Side-chain edits in a nanobody against a lipocalin-like protein

The target is a lipocalin-like domain-containing protein from Flavobacterium.

Target sequence: MKKLLYLFTFLMIILSSCSSDDSDGIAINSGNLLGKWYLKGGTTNNGSFENHTHDCTTNKDFQEFFNNGEITFNGYNTECSLDEIETSLWFLNGNTLTVTNTNFDPMIYEYEYVIESLTSNELILRETVSEPEGTFVYRSTYTRN

Starting nanobody, numbered sequentially along the chain: EVQVVESGGGLVQPGGSLRLSCAASGFSSDMRIDIMGWYRQAPGNQHERVAIISRDGSTDYPDSVKGRFTISRDNAKNTGYLQMNSLKSEDTAVYYCATEFPSYGAIPRTYWGQGTQVTVSS

In silico complex, binder last:
Amino acid sequence: MKKLLYLFTFLMIILSSCSSDDSDGIAINSGNLLGKWYLKGGTTNNGSFENHTHDCTTNKDFQEFFNNGEITFNGYNTECSLDEIETSLWFLNGNTLTVTNTNFDPMIYEYEYVIESLTSNELILRETVSEPEGTFVYRSTYTRN
Amino acid sequence: EVQVVESGGGLVQPGGSLRLSCAASGFSSDMRIDIMGWYRQAPGNQHERVAIISRDGSTDYPDSVKGRFTISRDNAKNTGYLQMNSLKSEDTAVYYCATEFPSYGAIPRTYWGQGTQVTVSS
């Protein structure tokens, strides 16, 4: 009985120390999210990385966080004109980013993301979705460049 | 490229029925549509929400169509449907499908079709 209790305590300590893989990150706060983040791509579960397709060859699609609580998606067409703009609301609590879509009023849809990584050059958002057919984990990667 | 295409519009008499389809395509593998909706616009009027369905099957209808219209979806085909029964002249409009899904962006993106005309005329 005593040895089994030590094993559980030891496992808890080991699990806690395995979560330090983002030590190169910057502080997760609203200020460090502000501004443009260019879409790079992402993964589903542990699948292969899929690049975001930019229709414009010279300008990249981006998301922009504003200090008024708005976030925008900004997409360029094949002629490199900015012609796709979507606006939502964002709120950060700890490492949890909530994005609120009101485009389908009165149905308000909230998306919850975990900020999995934030550096000066890269942002990774993780979304976990539970479906009848299983759990899906989406990771989206963005860059400052 | 994500595309949204409506079909099934046409001319019907009052009391008739139509079934609209909304086909979405151009997805990356394992992408899912979170919300599908139908909106309509008659000349001289604002856009009116007609029906919304979430991925879990939750629906919302305004009183003007409740009990007459039914939204449904086939997630395997990325297709939504609007069954319109007991049609009235005031249902005459261009009907638009809208879809929303999280791409590899934090912001869910809304994709609109070109619209399909429904005319209810006696």

All structures and outcomes here are computed predictions rather than measurements.

The first design makes R32K in CDR1, where the binder's Arg32 rests against target Phe136. This edit tends to worsen predicted binding. Lys32 cannot be placed reliably at the interface, so the cause is unclear, though keeping the positive charge is apparently not enough. The starting nanobody remains the current lead.

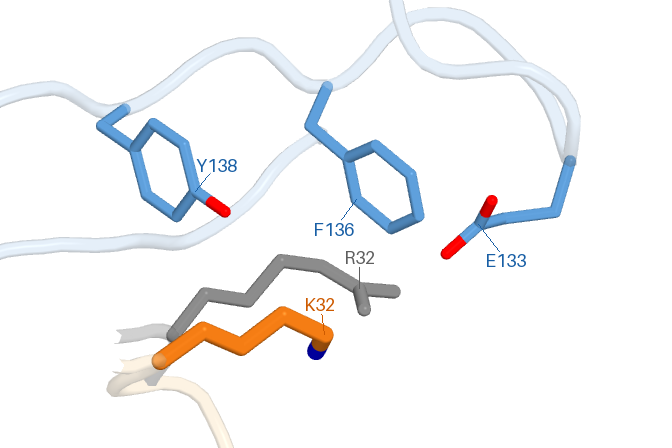
R32K laid onto the earlier pose, with the old side chain gray, the new one orange, and target Glu133, Phe136 and Tyr138 blue. Dashes in these pictures mark polar contacts in a single prediction; the text goes by what most predictions agree on, which may be fewer bonds.

R109L changes a CDR3 arginine that lies against target Phe73 and forms a salt bridge with target Glu84. Against the current lead, the variant ties on predicted affinity and is set aside. Leu109 gives up the salt bridge but touches target Phe73 and Glu86, suggesting that nonpolar contact can stand in for the charge pair.

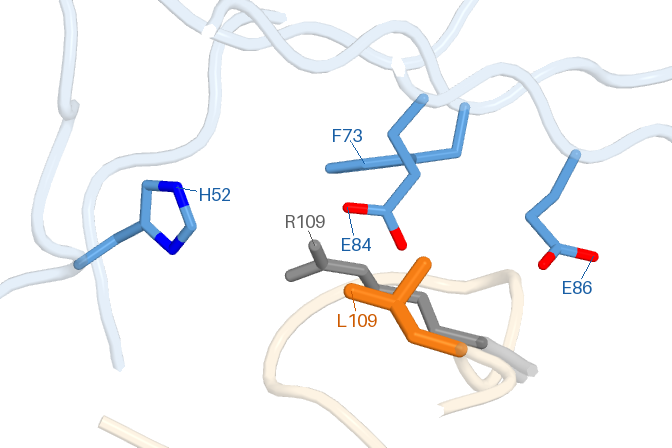
R109L beside target His52, Phe73, Glu84 and Glu86.

The next design pairs S29G in CDR1 with A98G in CDR3. Ser29 has no consistent partner, while Ala98 touches target Phe104. Modelled binding holds steady, and neither edit is kept. Gly29 also lacks a partner, Gly98 only grazes Phe104, and the backbone of binder Gly105 gains a hydrogen bond to target Ser140. A small loss and a small gain may cancel.

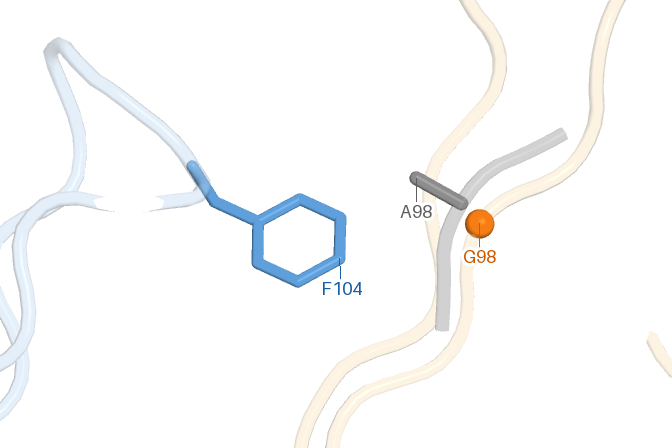
A98G beside target Phe104.

R32H puts histidine in place of the CDR1 arginine that meets target Phe136. The variant's predicted affinity is maintained, and the current lead stays. His32 merely brushes target Glu131, so the Phe136 contact seems dispensable. The contacts do not explain why histidine is tolerated where lysine is not.

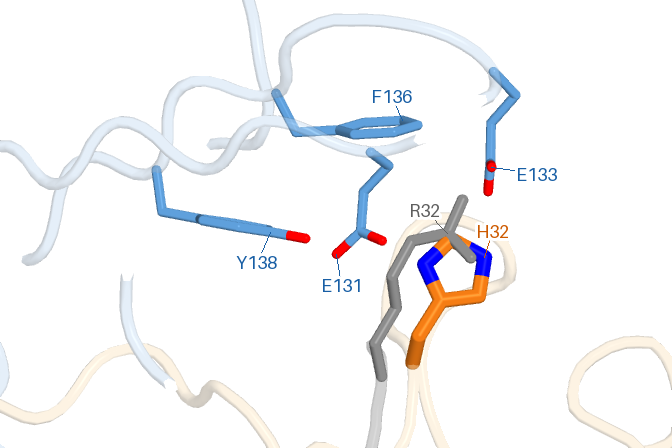
R32H with target Glu131, Glu133, Phe136 and Tyr138.

Consider I107Q with T110R, both in CDR3. Ile107 nestles among target Gln63, Ile71, Thr72 and Phe73, with its backbone hydrogen-bonded to Gln63. Thr110 hydrogen-bonds to target Asn103 and touches target Phe104. The pair tends to worsen predicted binding and is dropped. No dependable arrangement emerges for the new residues. A polar amide may suit the nonpolar patch poorly, or arginine may crowd the threonine's site, but the two effects cannot be separated.

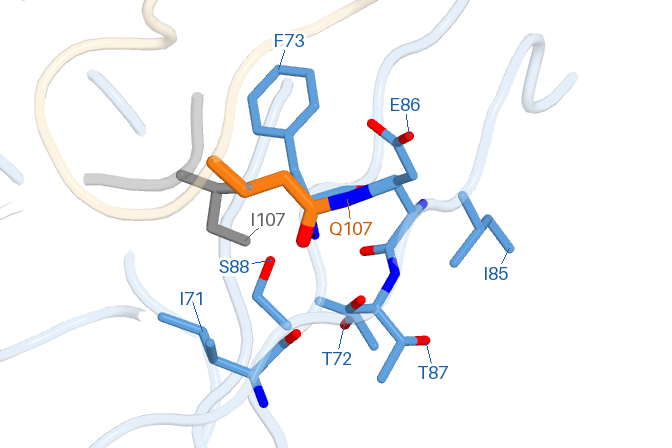
I107Q with target Ile71, Thr72, Phe73 and Glu86.

R32F and R55L replace two arginines with hydrophobic residues. Arg32 contacts target Phe136, and Arg55 in CDR2 lies along target Glu131 in a salt bridge. Against the current lead, this design loses on predicted affinity and is discarded. Its bound geometry is uncertain. Leucine cannot form the salt bridge, which is one plausible cost, although Phe32 could also contribute.

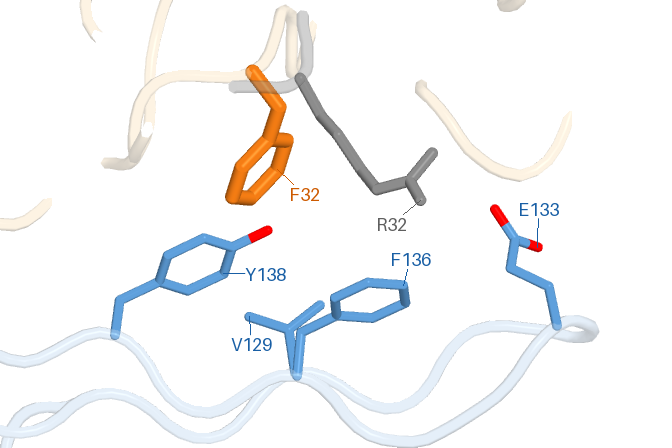
R32F laid onto the earlier pose, near target Val129, Glu133, Phe136 and Tyr138.

Next come S29T and A106I. Ser29 makes no lasting contact, while Ala106 in CDR3 hydrogen-bonds through its backbone to target Gln63, Tyr113 and Tyr142. Computed binding stays level, so neither edit goes forward. Thr29 remains unengaged. Ile106 keeps the backbone bonds and adds side-chain contact with those partners and with target Phe65, Ile71, Leu97 and Leu125. The pocket apparently has room, yet filling it brings no clear benefit in this pair. The backbone bonds may be what matters most here.

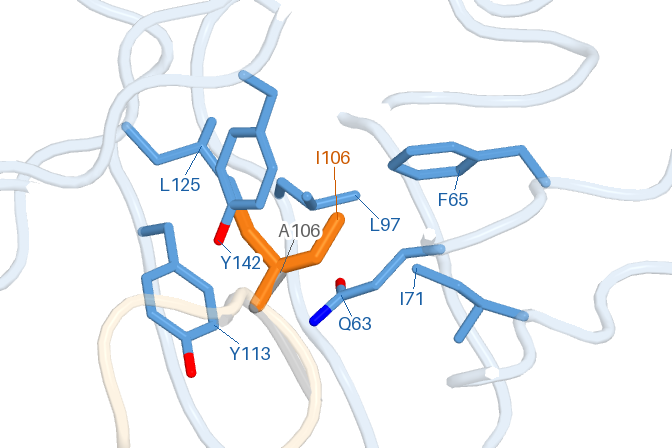
A106I among target Gln63, Phe65, Ile71, Leu97, Tyr113, Leu125 and Tyr142.

Y104W and I107V both alter CDR3. Binder Tyr104 lies over target Gly41, Gly42 and Glu50, hydrogen-bonding to Glu50 and, through its backbone, to target Tyr142. Ile107 sits against target Gln63 and the strand from Ile71 to Phe73. The variant's predicted affinity increases greatly, and it becomes the current lead.

Trp104 loses the tyrosine's bond to Glu50 but spreads onto target Thr43, His52 and Ser140, adding a backbone bond to Ser140. Val107 keeps the isoleucine's contacts and adds target Glu86, while binder Ala106 settles against target Tyr113. Glycines leave a strand's surface open, which probably suits a broad, flat indole ring. Still, the gain belongs to the pair, since neither edit is tested alone.

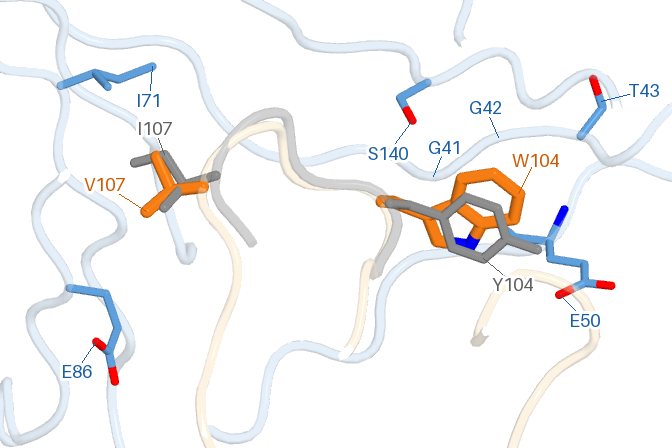
Y104W and I107V with target Gly41, Gly42, Thr43, Glu50, Ile71, Glu86 and Ser140.

D30Y and D34S remove two negative charges from CDR1. In the current lead, Asp30 sits near the similarly charged target Glu50, and Asp34 touches and hydrogen-bonds to target Tyr111. Modelled binding rises, and both edits join the current lead. Tyr30 hydrogen-bonds to target Glu127 and leans on target Tyr138. Ser34 preserves the Tyr111 bond and also touches target Tyr109, while binder Arg55 loses its close packing with target Glu131. Less repulsion from an acidic surface and the added aromatic contact are both plausible reasons.

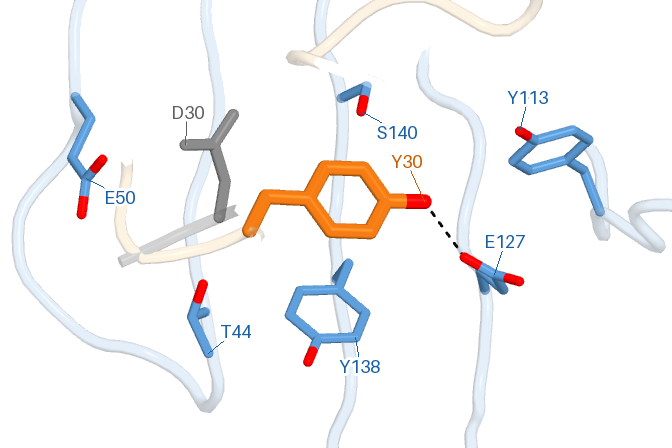
D30Y with target Thr44, Glu50, Glu127 and Tyr138.

Consider G105S and P108W in CDR3. Gly105 makes only glancing contact with target Leu39, Gln63, Tyr113 and Tyr142, and Pro108 rests on target Asn101 and Tyr111. Together they are predicted to worsen binding sharply, and neither is kept. Ser105 hydrogen-bonds to target Gln63 and touches Phe73, while Trp108 meets target Tyr111 and bonds to Tyr113. Contacts change elsewhere too, with binder Ser29 and Tyr30 losing hydrogen bonds as Ser28 and Ser103 gain them. Glycine permits unusual backbone angles and proline restricts them, so replacing both may disturb the loop's shape at a cost that new bonds cannot repay.

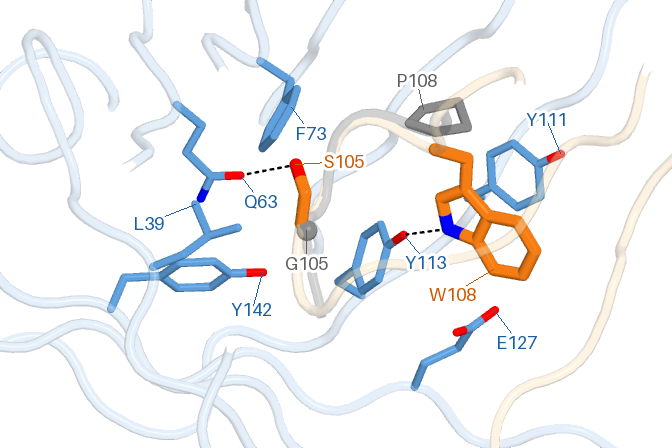
P108W and G105S with target Leu39, Gln63, Phe73, Tyr111, Tyr113 and Tyr142.

I35F enlarges a CDR1 side chain that sits against target Phe104, Met107 and Tyr109. Against the current lead, the variant loses heavily on predicted affinity and is dropped. Phe35 touches the same residues, so its partners alone do not explain the result. Binder Ser29 and Tyr30 again lose hydrogen bonds, although other contacts form. A rigid ring may be too bulky for a space that fits isoleucine, nudging CDR1 out of place.

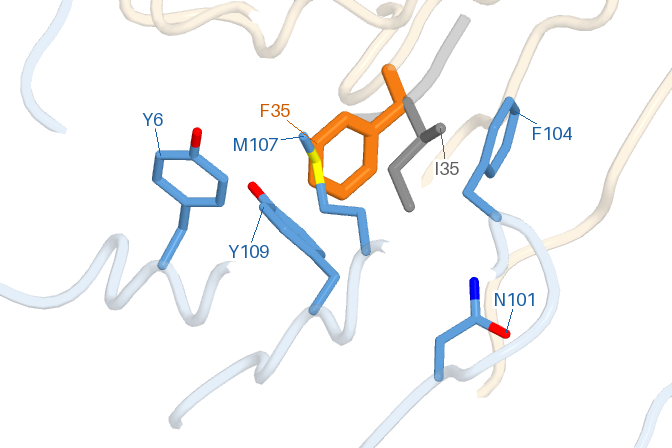
I35F with target Asn101, Phe104, Met107 and Tyr109.

The next design combines Y30D with R55S. Tyr30 bonds to target Glu127 and touches Tyr138, while Arg55 forms a salt bridge with target Glu131. Modelled binding drops steeply, and the current lead is unchanged. Asp30 hardly reaches target Glu50, Ser55 hardly reaches Glu131, and binder Ser29 loses hydrogen bonds. Both edits remove contacts and make the binder more negative beside target glutamates, so either or both could be responsible.

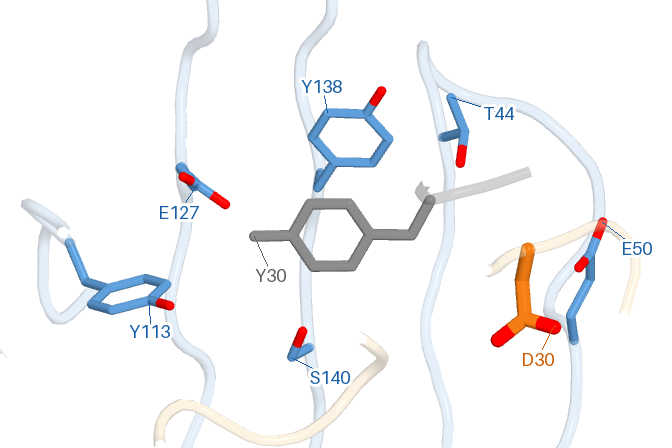
Y30D with target Thr44, Glu50, Glu127 and Tyr138.

W104T and P108Y redistribute bulk within CDR3. Trp104 covers target Gly41, Gly42, Thr43, Glu50 and Ser140, and Pro108 contacts target Asn101 and Tyr111. The variant's predicted affinity decreases greatly, and it is set aside. The binder shifts on the target. Thr104 now meets target Tyr113 and Leu125, Tyr108 skims target Phe73, and binder Tyr30 leaves its partners for the glycines that the tryptophan had covered. This suggests that the patch favors an aromatic ring, though losing the proline may matter as well.

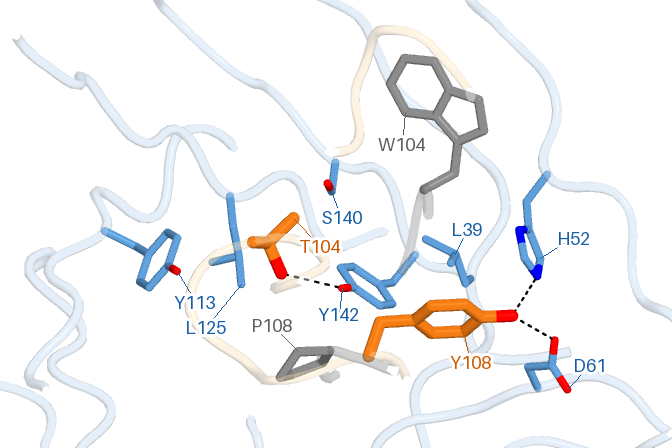
W104T and P108Y, with the old binder laid onto the new pose, near target Leu39, His52, Tyr113, Leu125, Ser140 and Tyr142.

Consider S54F in CDR2, where serine sits just within reach of target Met107 and Tyr109. The edit tends to worsen predicted binding and is not retained. Phe54 does press against both residues, and neighboring binder Arg55 gains a salt bridge to target Glu127. However, binder Tyr30 loses its bond to that glutamate, and Ser29 loses bonds to target Thr44 and Glu50. The ring may buy local contact at the price of a poorer overall fit.

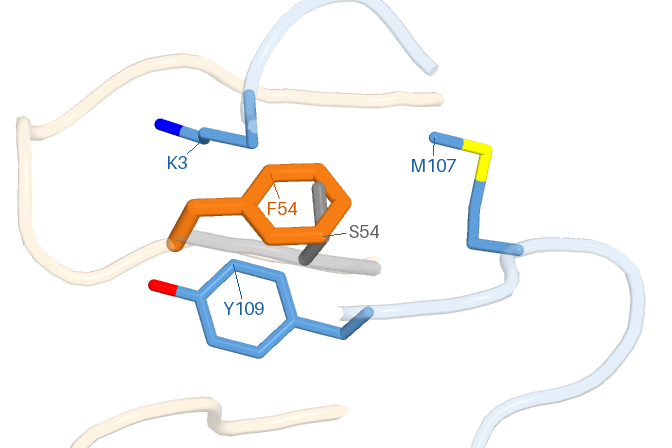
S54F beside target Met107 and Tyr109.

P102R replaces a CDR3 proline that touches target Tyr111. Against the current lead, the variant wins on predicted affinity and takes its place. Arg102 keeps that contact, hydrogen-bonds to target Tyr113 and forms a salt bridge with target Glu127. Its long chain and charged tip probably suit a site where aromatic rings border an acid. Binder Tyr30 moves to target His52 and Thr53. Binder Ser29 loses its hydrogen bonds here too, so their loss alone is unlikely to explain the earlier declines.

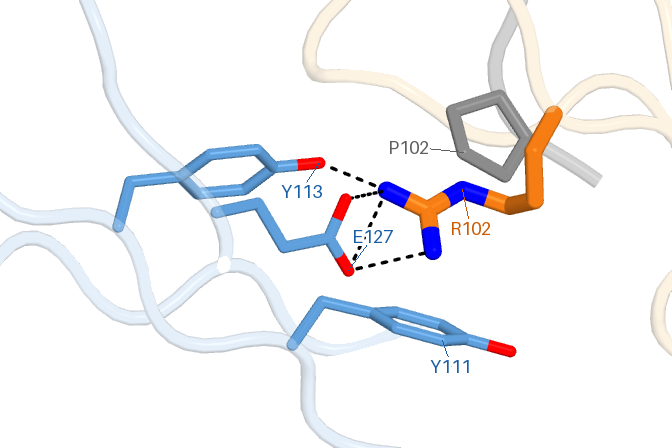
P102R with target Tyr111, Tyr113 and Glu127.

Y30I comes next, together with R109K. Tyr30 now lies against target His52 and hydrogen-bonds to it and to the backbone of target Thr53. Arg109 touches target Phe73 and Glu86 and pairs with Glu84. Computed binding falls, and neither edit is carried forward. Lys109 reproduces the arginine's contacts, whereas Ile30 touches target Tyr138 and makes no hydrogen bond. The binder's framework residues Tyr39 and Arg49 also lose contacts. Removing the tyrosine looks the likelier cause, although this design does not isolate it.

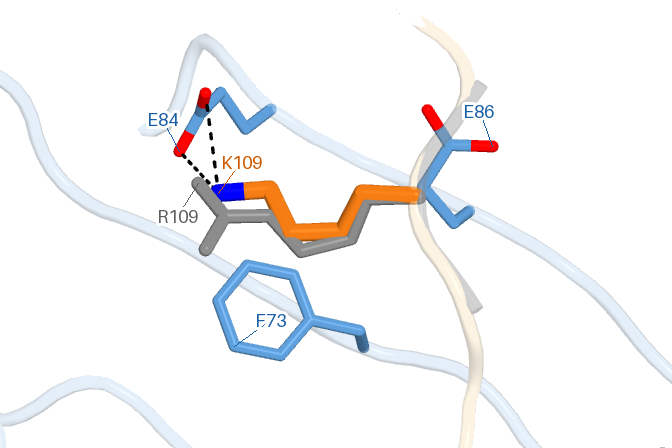
R109K with target Phe73, Glu84 and Glu86.

R109L is now made in the current lead, removing the same arginine beside target Phe73, Glu84 and Glu86. Predicted affinity is maintained, and the current lead keeps its arginine. Leu109 again holds on to Phe73 and Glu86 without the salt bridge. A tie in two different backgrounds suggests that this position does not need a charge.

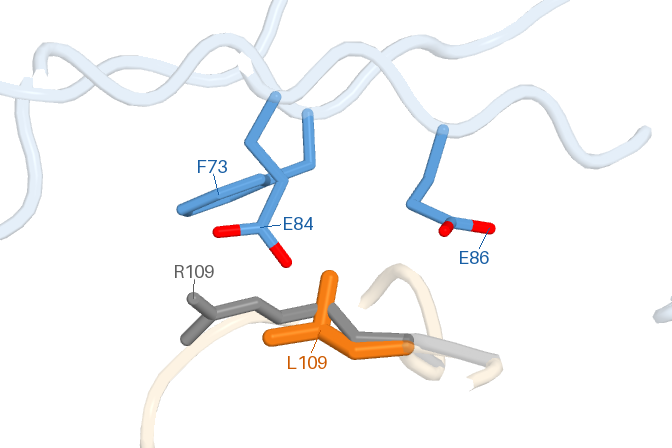
R109L with target Phe73, Glu84 and Glu86.

The best design overall carries D30Y, D34S, P102R, Y104W and I107V. Its interface is modelled with confidence, and it is predicted to bind far better than the starting nanobody.

Its sequence is: EVQVVESGGGLVQPGGSLRLSCAASGFSSYMRISIMGWYRQAPGNQHERVAIISRDGSTDYPDSVKGRFTISRDNAKNTGYLQMNSLKSEDTAVYYCATEFRSWGAVPRTYWGQGTQVTVSS

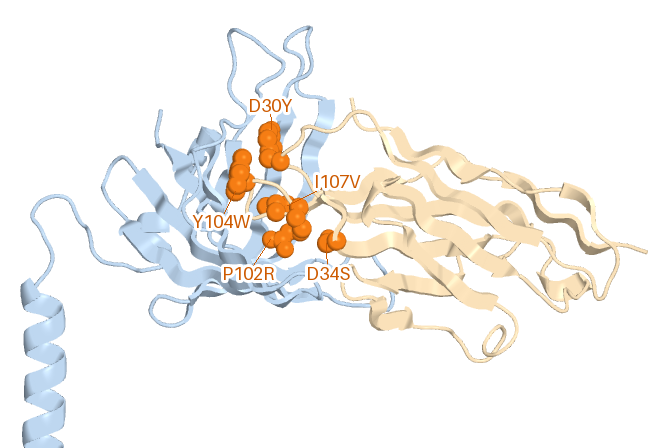
The whole final complex, with the target pale blue, the binder pale orange and the side chains that differ from the start as orange spheres.

The predictions favor a binder whose CDR3 carries much of the interface. They prefer tryptophan at 104, spread over target Gly41 and Gly42, together with a compact valine at 107 against target Ile71 to Phe73. Arginine at 102, reaching target Tyr113 and Glu127, is the one gain traced to a single edit. Alanine suffices at 106, where the backbone bonds to target Gln63, Tyr113 and Tyr142, and either arginine or leucine serves at 109.

Outside CDR3, the predictions favor tyrosine at 30 with serine at 34 over a pair of aspartates. The best design also keeps Arg55 opposite target Glu131, and surrounds target Phe104 with binder Ile35, Tyr39, Ala98, Glu100 and Thr110.

The predictions argue against phenylalanine at binder positions 35 and 54, and against lysine at 32. With less certainty, because the edits come in pairs, they also discourage negative charge at 30, glutamine at 107 with arginine at 110, shrinking Trp104, and replacing Arg55, Gly105 or Pro108. Extra contact alone does not reliably improve predicted binding, and a larger side chain appears to help only where its shape and charge match the target surface.